Side-chain replacements in a nanobody modeled against La-related protein 1

The starting design was a nanobody (VHH) of 116 residues, modeled against a helical surface of La-related protein 1, isoform 2. All structures and effects on binding described here are computed estimates, and none was tested experimentally. Numbering is sequential along each chain and follows no antibody scheme.

Target sequence: MGSSHHHHHHSQELLKDYIKRQIEYYFSVDNLERDFFLRRKMDADGFLPITLIASFHRVQALTTDISLIFAALKDSKVVEIVDEKVRRREEPEKWPLPP

Starting nanobody: EVQLVESGGGLVQAGGSLRLSCAASGSVFGIIIMGWYRQAPGKQRVVVASILIDGITVYSNSVKGRFTISRDNAKNTVYLQMNSLKPEDTAVYYCWLLLVDFRDYWGQGTQVTVSS

Structure prediction before any mutation:
Amino acid sequence: MGSSHHHHHHSQELLKDYIKRQIEYYFSVDNLERDFFLRRKMDADGFLPITLIASFHRVQALTTDISLIFAALKDSKVVEIVDEKVRRREEPEKWPLPP
Amino acid sequence: EVQLVESGGGLVQAGGSLRLSCAASGSVFGIIIMGWYRQAPGKQRVVVASILIDGITVYSNSVKGRFTISRDNAKNTVYLQMNSLKPEDTAVYYCWLLLVDFRDYWGQGTQVTVSS
Repeated sequence: MGSSHHHHHHSQELLKDYIKRQIEYYFSVDNLERDFFLRRKMDADGFLPITLIASFHRVQALTTDISLIFAALKDSKVVEIVDEKVRRREEPEKWPLPP
Repeated sequence: EVQLVESGGGLVQAGGSLRLSCAASGSVFGIIIMGWYRQAPGKQRVVVASILIDGITVYSNSVKGRFTISRDNAKNTVYLQMNSLKPEDTAVYYCWLLLVDFRDYWGQGTQVTVSS
């Protein structure tokens, strides 16, 4: 049972902003340069399944609802969603580890 | 350099209650989330509850209605009130926090054991 009666709409938009920023951080250059676990999981086009992203503890602290993650990322300038997968918009194929 | 100091764990009979506390100290600038995770023997560490600085709370389904998370922002402290405890709640409970610059920190964990 969550708290929040007088800030419900504002709280929901704020939560989505936190979700977006956390996931954008995973795909930031600063993170990708050192996050070999993430890069190893990418397909050749740079995509990660949204279900994998949802399993990360930092994301679980914000939501366990996949549809809320979709809603949060809809307007992201950093990542894009295609077929329930997420990748960095800019130079997405740079980051997967070579075969 | 953030230190998390947990307290309040222990042994309790099923149906009982415990209250966990976790105080953050050190370079605590911009804490946006504090929360509790737990790890049962042989299992993955999973979220129990979290609370954002704005008061938004998130609970796992297994604890909704039984556990209540709260925070005291002036003291950088998070609390977990655990009621109606079940043997399935037996785990090491870890305090966790996230700063605005995406650094996070874990406590050392406190054992909660619920006997049937």

The nanobody met the target with its three binding loops and part of its framework. In CDR1, I32 lay against target Y18 and I33 against target L62. In CDR2, L52 touched both of those residues, D54 rested on target L14 and hydrogen-bonded to Y18, and I56 and V58 covered target S11, L15 and L62 between them. Nanobody S50 sat on target A61 and hydrogen-bonded to its backbone.

In CDR3, W96 and L98 gathered around target R58, while F102 lay across target R21, Q22 and Y25. Nanobody D104 formed a salt bridge with R58 and a hydrogen bond with target H57. From the framework, Y37 and W106 also met H57, and V47 touched target Q60. Each design below carried replacements in the nanobody and was compared with the running best, initially this starting design.

1. The first design examined L52Y in CDR2. Predicted binding was greatly diminished, and the starting design was retained. The leucine had rested against target Y18 and L62, whereas the tyrosine variant could not be placed reliably on the target. A larger, more rigid ring may have been too much for the space between those residues.

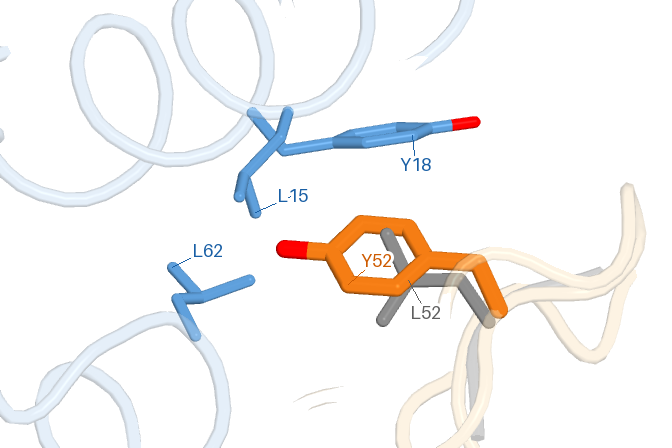
L52Y near target L15, Y18 and L62, with the old side chain in gray, the new one in orange and target residues in blue. Each close-up shows one of several predicted models, with close polar atoms joined by dashes; only those that persist from model to model count as bonds in the text.

2. The D54G variant, also in CDR2, seemed from the modeling to bind less strongly than the running best and was set aside. Aspartate had touched target L14 and hydrogen-bonded to Y18, but glycine made no lasting contact. The hydrogen bond from nanobody D104 to target H57 also disappeared. Removing the side chain probably left this edge of the interface unsupported.

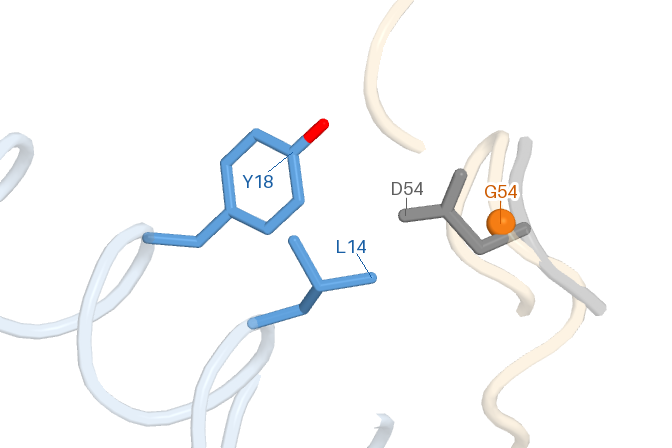
D54G beside target L14 and Y18.

3. The estimate for D104W in CDR3 was that it weakened binding, and it was not kept. Tryptophan gave up the salt bridge to target R58 and the hydrogen bond to H57, instead lying against R58 and L62 and hydrogen-bonding to Q22. The nanobody shifted, gaining contacts such as that of L98 with target Y18, but losing others, including the bond from Y37 to the backbone of target H57. The new arrangement apparently did not repay the loss of the charge pair.

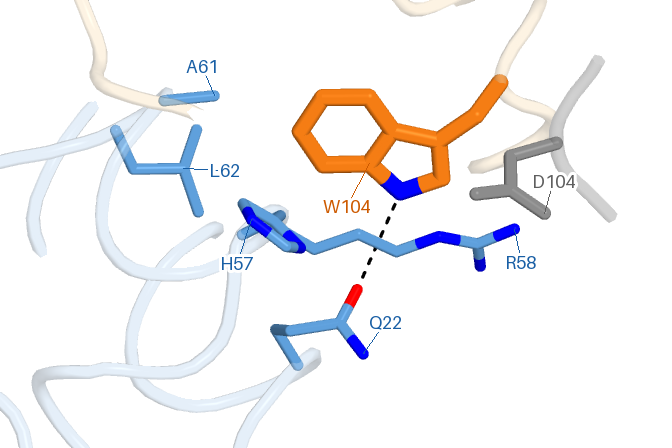
D104W among target Q22, H57, R58, A61 and L62.

4. The modeled interaction of the I33V variant, in CDR1, lost strength against the running best, which stayed in place. Isoleucine had pressed against target L62, while valine, one carbon smaller, only grazed A61 and L62. Nanobody W96 and D104 also lost their contacts with target H57. Valine was probably too short to fill this hydrophobic site.

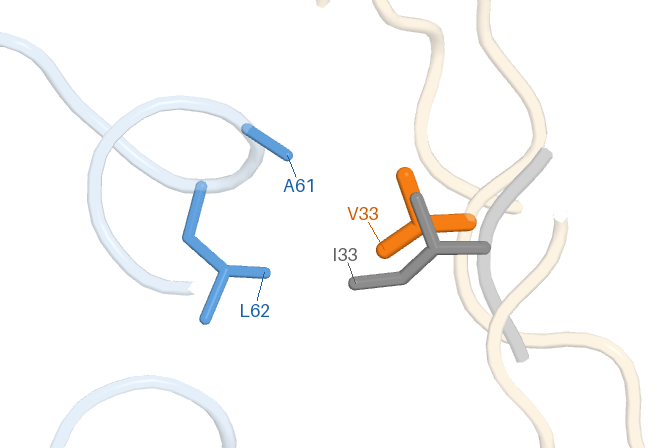
I33V next to target A61 and L62.

5. I33L was examined at the same position. Predicted binding was diminished, and isoleucine was retained. Leucine kept the contact with target L62 and added one with A61, so the contacts alone did not explain the result. Since the two residues are isomers, the position may have been sensitive to branching as well as size.

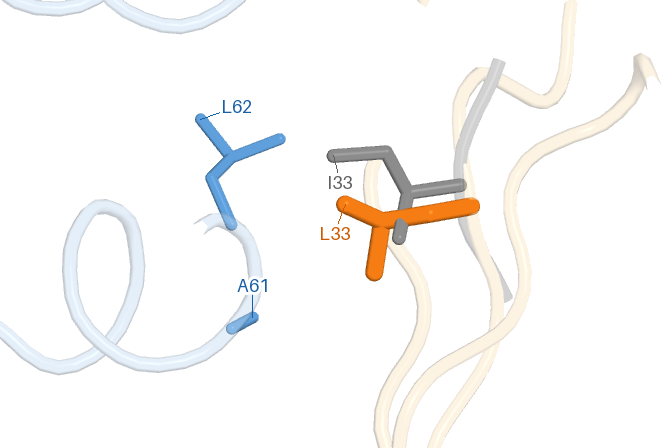
I33L beside target A61 and L62.

6. The D104Q variant appeared in the calculations to bind far less strongly than the running best and was discarded. Aspartate had engaged target H57 and R58, but with glutamine no dependable binding arrangement emerged. An amide can form hydrogen bonds but not a salt bridge, which suggested that the negative charge facing R58 mattered.

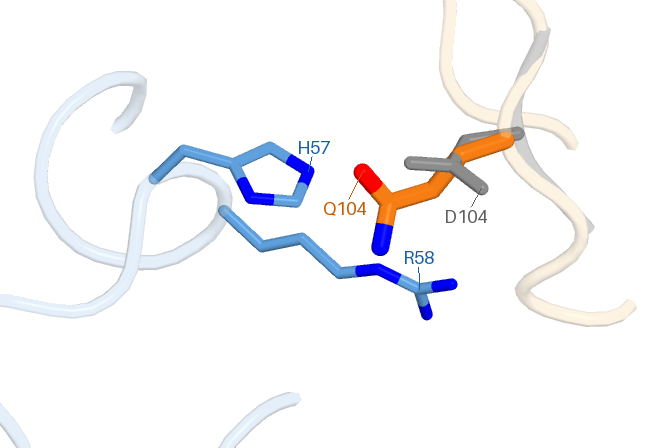
D104Q near target H57 and R58, with the variant superimposed on the earlier design's pose.

7. For L52P+I56L in CDR2, the expectation was greatly weakened binding, and neither replacement was kept. L52 had met target Y18 and L62, and I56 had met S11 and L15; the variant had no well-defined position on the target. Proline restricts the backbone and may have distorted the loop, although the effects of the two replacements could not be separated.

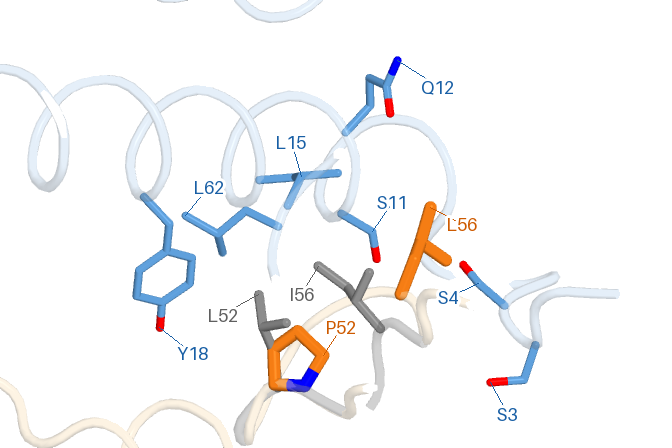
L52P+I56L near target S11, L15, Y18 and L62, with the variant overlaid on the earlier design's pose.

8. The computed interaction of the D104M variant lost much of its strength against the running best, so aspartate stayed. The complex was too uncertain for new contacts to be assigned. Methionine is flexible and largely nonpolar, and presumably offered no substitute for the carboxylate that had paired with target R58 and hydrogen-bonded to H57.

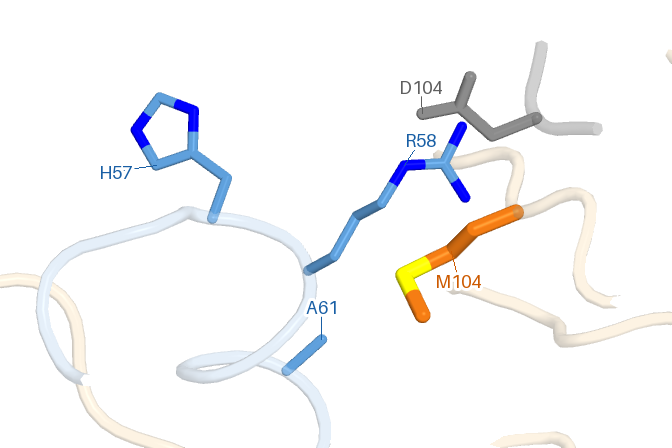
D104M near target H57, R58 and A61.

9. The next design examined S50G in CDR2. Predicted binding was sharply diminished, and serine was retained. It had fitted against target A61 and hydrogen-bonded to that residue's backbone, while the glycine variant yielded no trustworthy placement. The small hydroxyl side chain may have served as an anchor, and glycine may also have loosened the nanobody's own backbone.

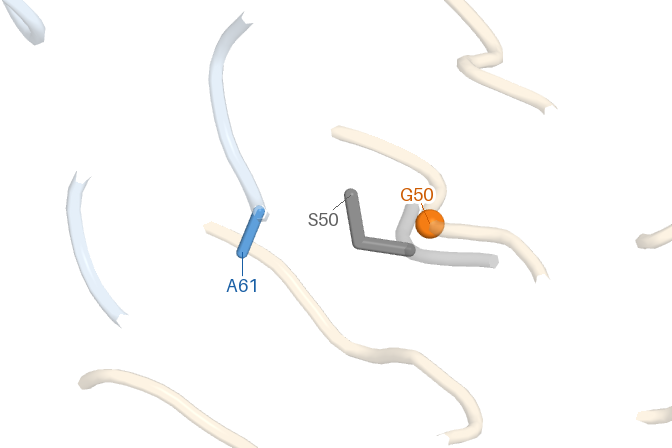
S50G opposite target A61.

10. The F102Y variant, in CDR3, seemed from the modeling to bind more strongly and became the running best. Tyrosine preserved the packing against target Q22 and Y25 and the hydrogen bond from its own backbone to R58, but no longer rested on R21. No new contact accounted for the gain, though a ring bearing a polar group may have suited these fairly polar neighbors.

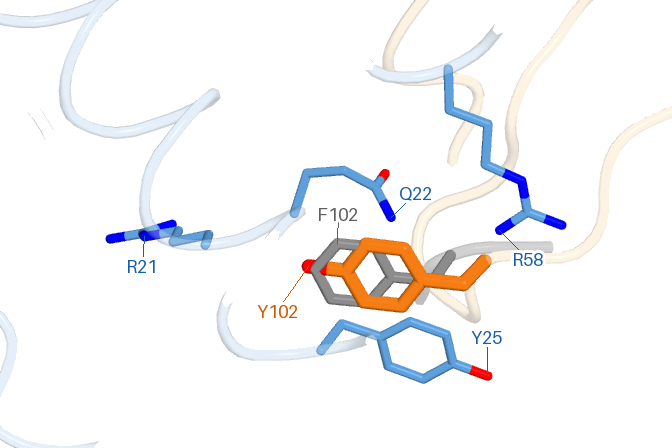
F102Y among target R21, Q22, Y25 and R58.

11. The estimate for I32S+Y102W was that it strengthened binding, and both replacements entered the running best. In CDR1, I32 had by then no persistent target contact, and serine only brushed Y18. Tryptophan at 102 kept the contacts of tyrosine and again reached target R21. Its broader ring plausibly covered this patch more fully, but the gain could be assigned only to the pair.

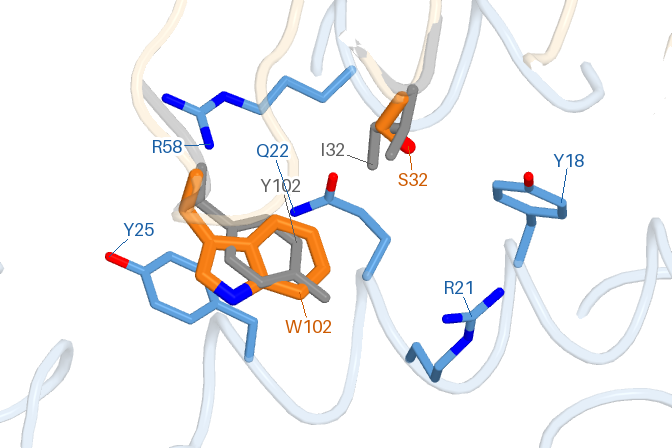
I32S+Y102W with target Y18, R21, Q22, Y25 and R58.

12. The modeled interaction of the D104E variant gained strength over the running best, and glutamate was carried forward. Like aspartate, it lay against target R58, formed a salt bridge with it and hydrogen-bonded to H57. Elsewhere, nanobody I33 gained contact with target Y18, and W96 lost a hydrogen bond it had by then formed with H57. The extra methylene may have let the same charge reach its partners with less strain.

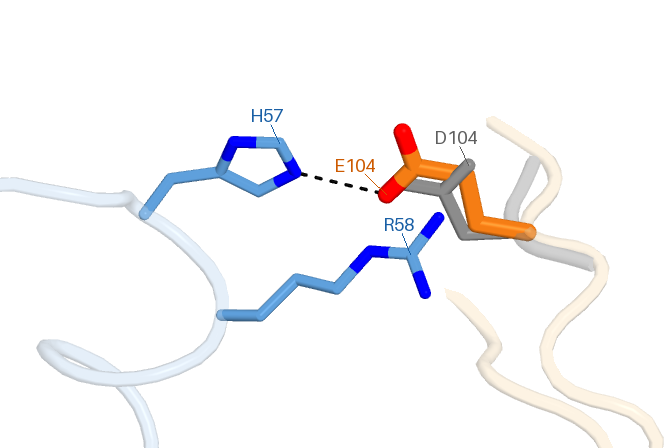
D104E facing target H57 and R58.

13. D54F+V58I was examined in CDR2. Predicted binding was essentially unaffected, and the running best stood. Phenylalanine kept the contact with target L14 but lost the packing and hydrogen bond to Y18. At nanobody position 58, valine had rested on target L62, whereas isoleucine only skimmed L15, A61 and L62. Taken with D54G, this suggested that a side chain against L14 might matter more than the hydrogen bond, although the paired replacements could have offset one another.

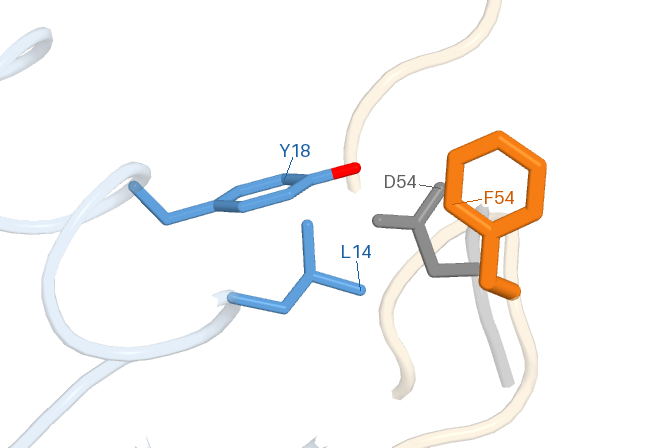
D54F beside target L14 and Y18.

14. The I33Y variant appeared in the calculations to bind less strongly than the running best and was not adopted. Isoleucine had by then packed against target Y18 and L62. Tyrosine left Y18, lay against A61 and L62, and hydrogen-bonded to Q22 and the backbone of R58. These added bonds brought no net benefit, consistent with a site that favored the particular shape of isoleucine.

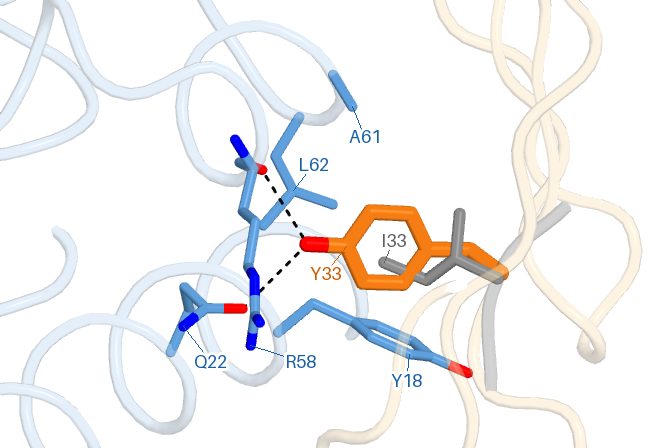
I33Y among target Y18, Q22, R58, A61 and L62.

15. For S50W, the expectation was severely weakened binding, and serine again stayed. No credible complex was obtained. Tryptophan was probably too bulky for the close approach to target A61 and, like glycine, lacked the hydroxyl suited to bonding with its backbone.

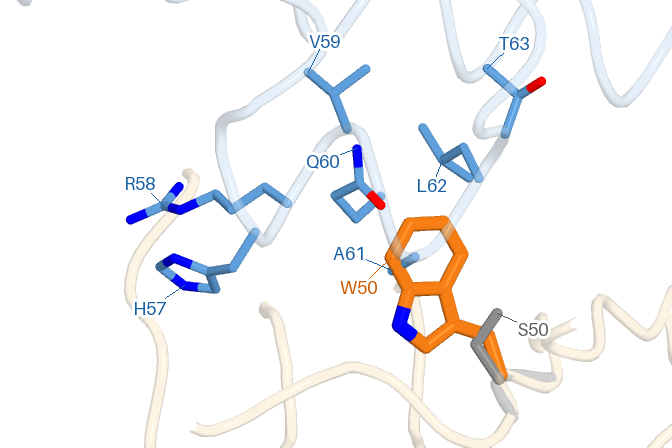
S50W near target H57 through T63, with the variant superimposed on the earlier design's pose.

16. The computed interaction of the E104N variant lost strength against the running best, so glutamate was retained. Asparagine made only glancing contact with target R58, without the salt bridge or the hydrogen bond to H57. Nanobody V47 gained a backbone hydrogen bond to target Q60, while I33 lost Y18. As with glutamine, a neutral amide seemed unable to stand in for a carboxylate.

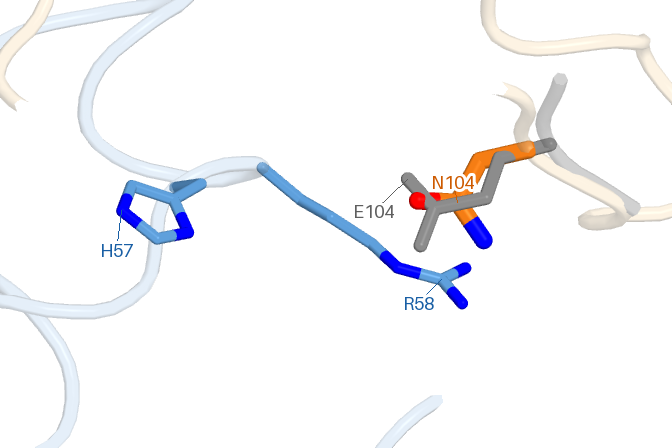
E104N near target H57 and R58.

17. This design examined I53A in CDR2. Predicted binding was about the same, and the running best was left unchanged. Isoleucine and alanine both lay only at the fringe of target Y18, so this side chain probably contributed little to the interface.

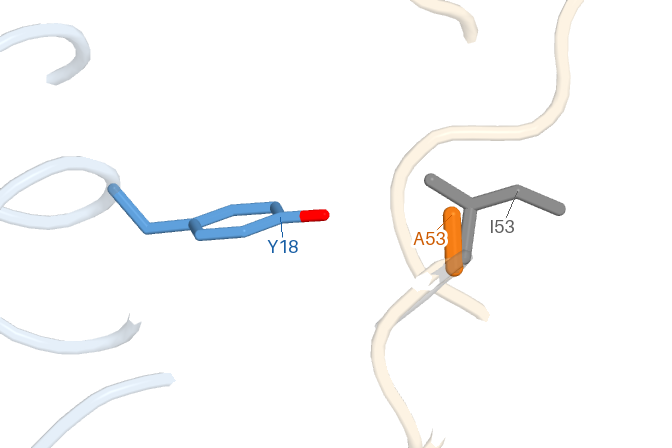
I53A near target Y18.

The best design overall was design 12, which differed from the start by I32S+F102W+D104E. It was predicted to bind far better than the starting nanobody, and its interface was modeled with confidence.

Final nanobody: EVQLVESGGGLVQAGGSLRLSCAASGSVFGISIMGWYRQAPGKQRVVVASILIDGITVYSNSVKGRFTISRDNAKNTVYLQMNSLKPEDTAVYYCWLLLVDWREYWGQGTQVTVSS

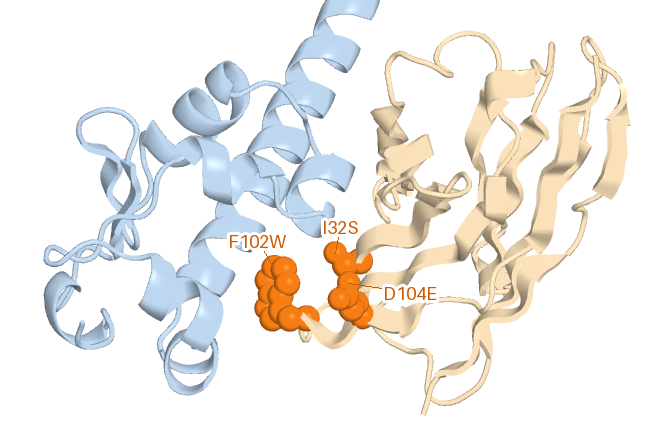
The whole final complex, with the target in pale blue, the nanobody in pale orange and the side chains that differ from the start as orange spheres.

The predictions favored an acidic side chain at nanobody position 104, facing target H57 and R58, with glutamate preferred to aspartate. Every neutral residue tried there fared worse. They also favored an aromatic residue at 102 against target R21, Q22 and Y25: tyrosine outperformed phenylalanine, and tryptophan did better still when accompanied by I32S. Nanobody Y37, W96, L98 and W106 surrounded target H57 and R58 in the final model but were never varied, so their requirements remained open.

Around target Y18, A61 and L62, the predictions favored the original close fit: isoleucine at nanobody position 33, leucine at 52 and a small, hydrogen-bonding serine at 50. Position 54 appeared to need a side chain that reached target L14, while 53 tolerated alanine. The changes to avoid, on these estimates, were removing the charge at 104, introducing glycine at 50 or 54, altering the shape of I33, combining L52P with I56L, and placing large aromatic rings at 50 or 52.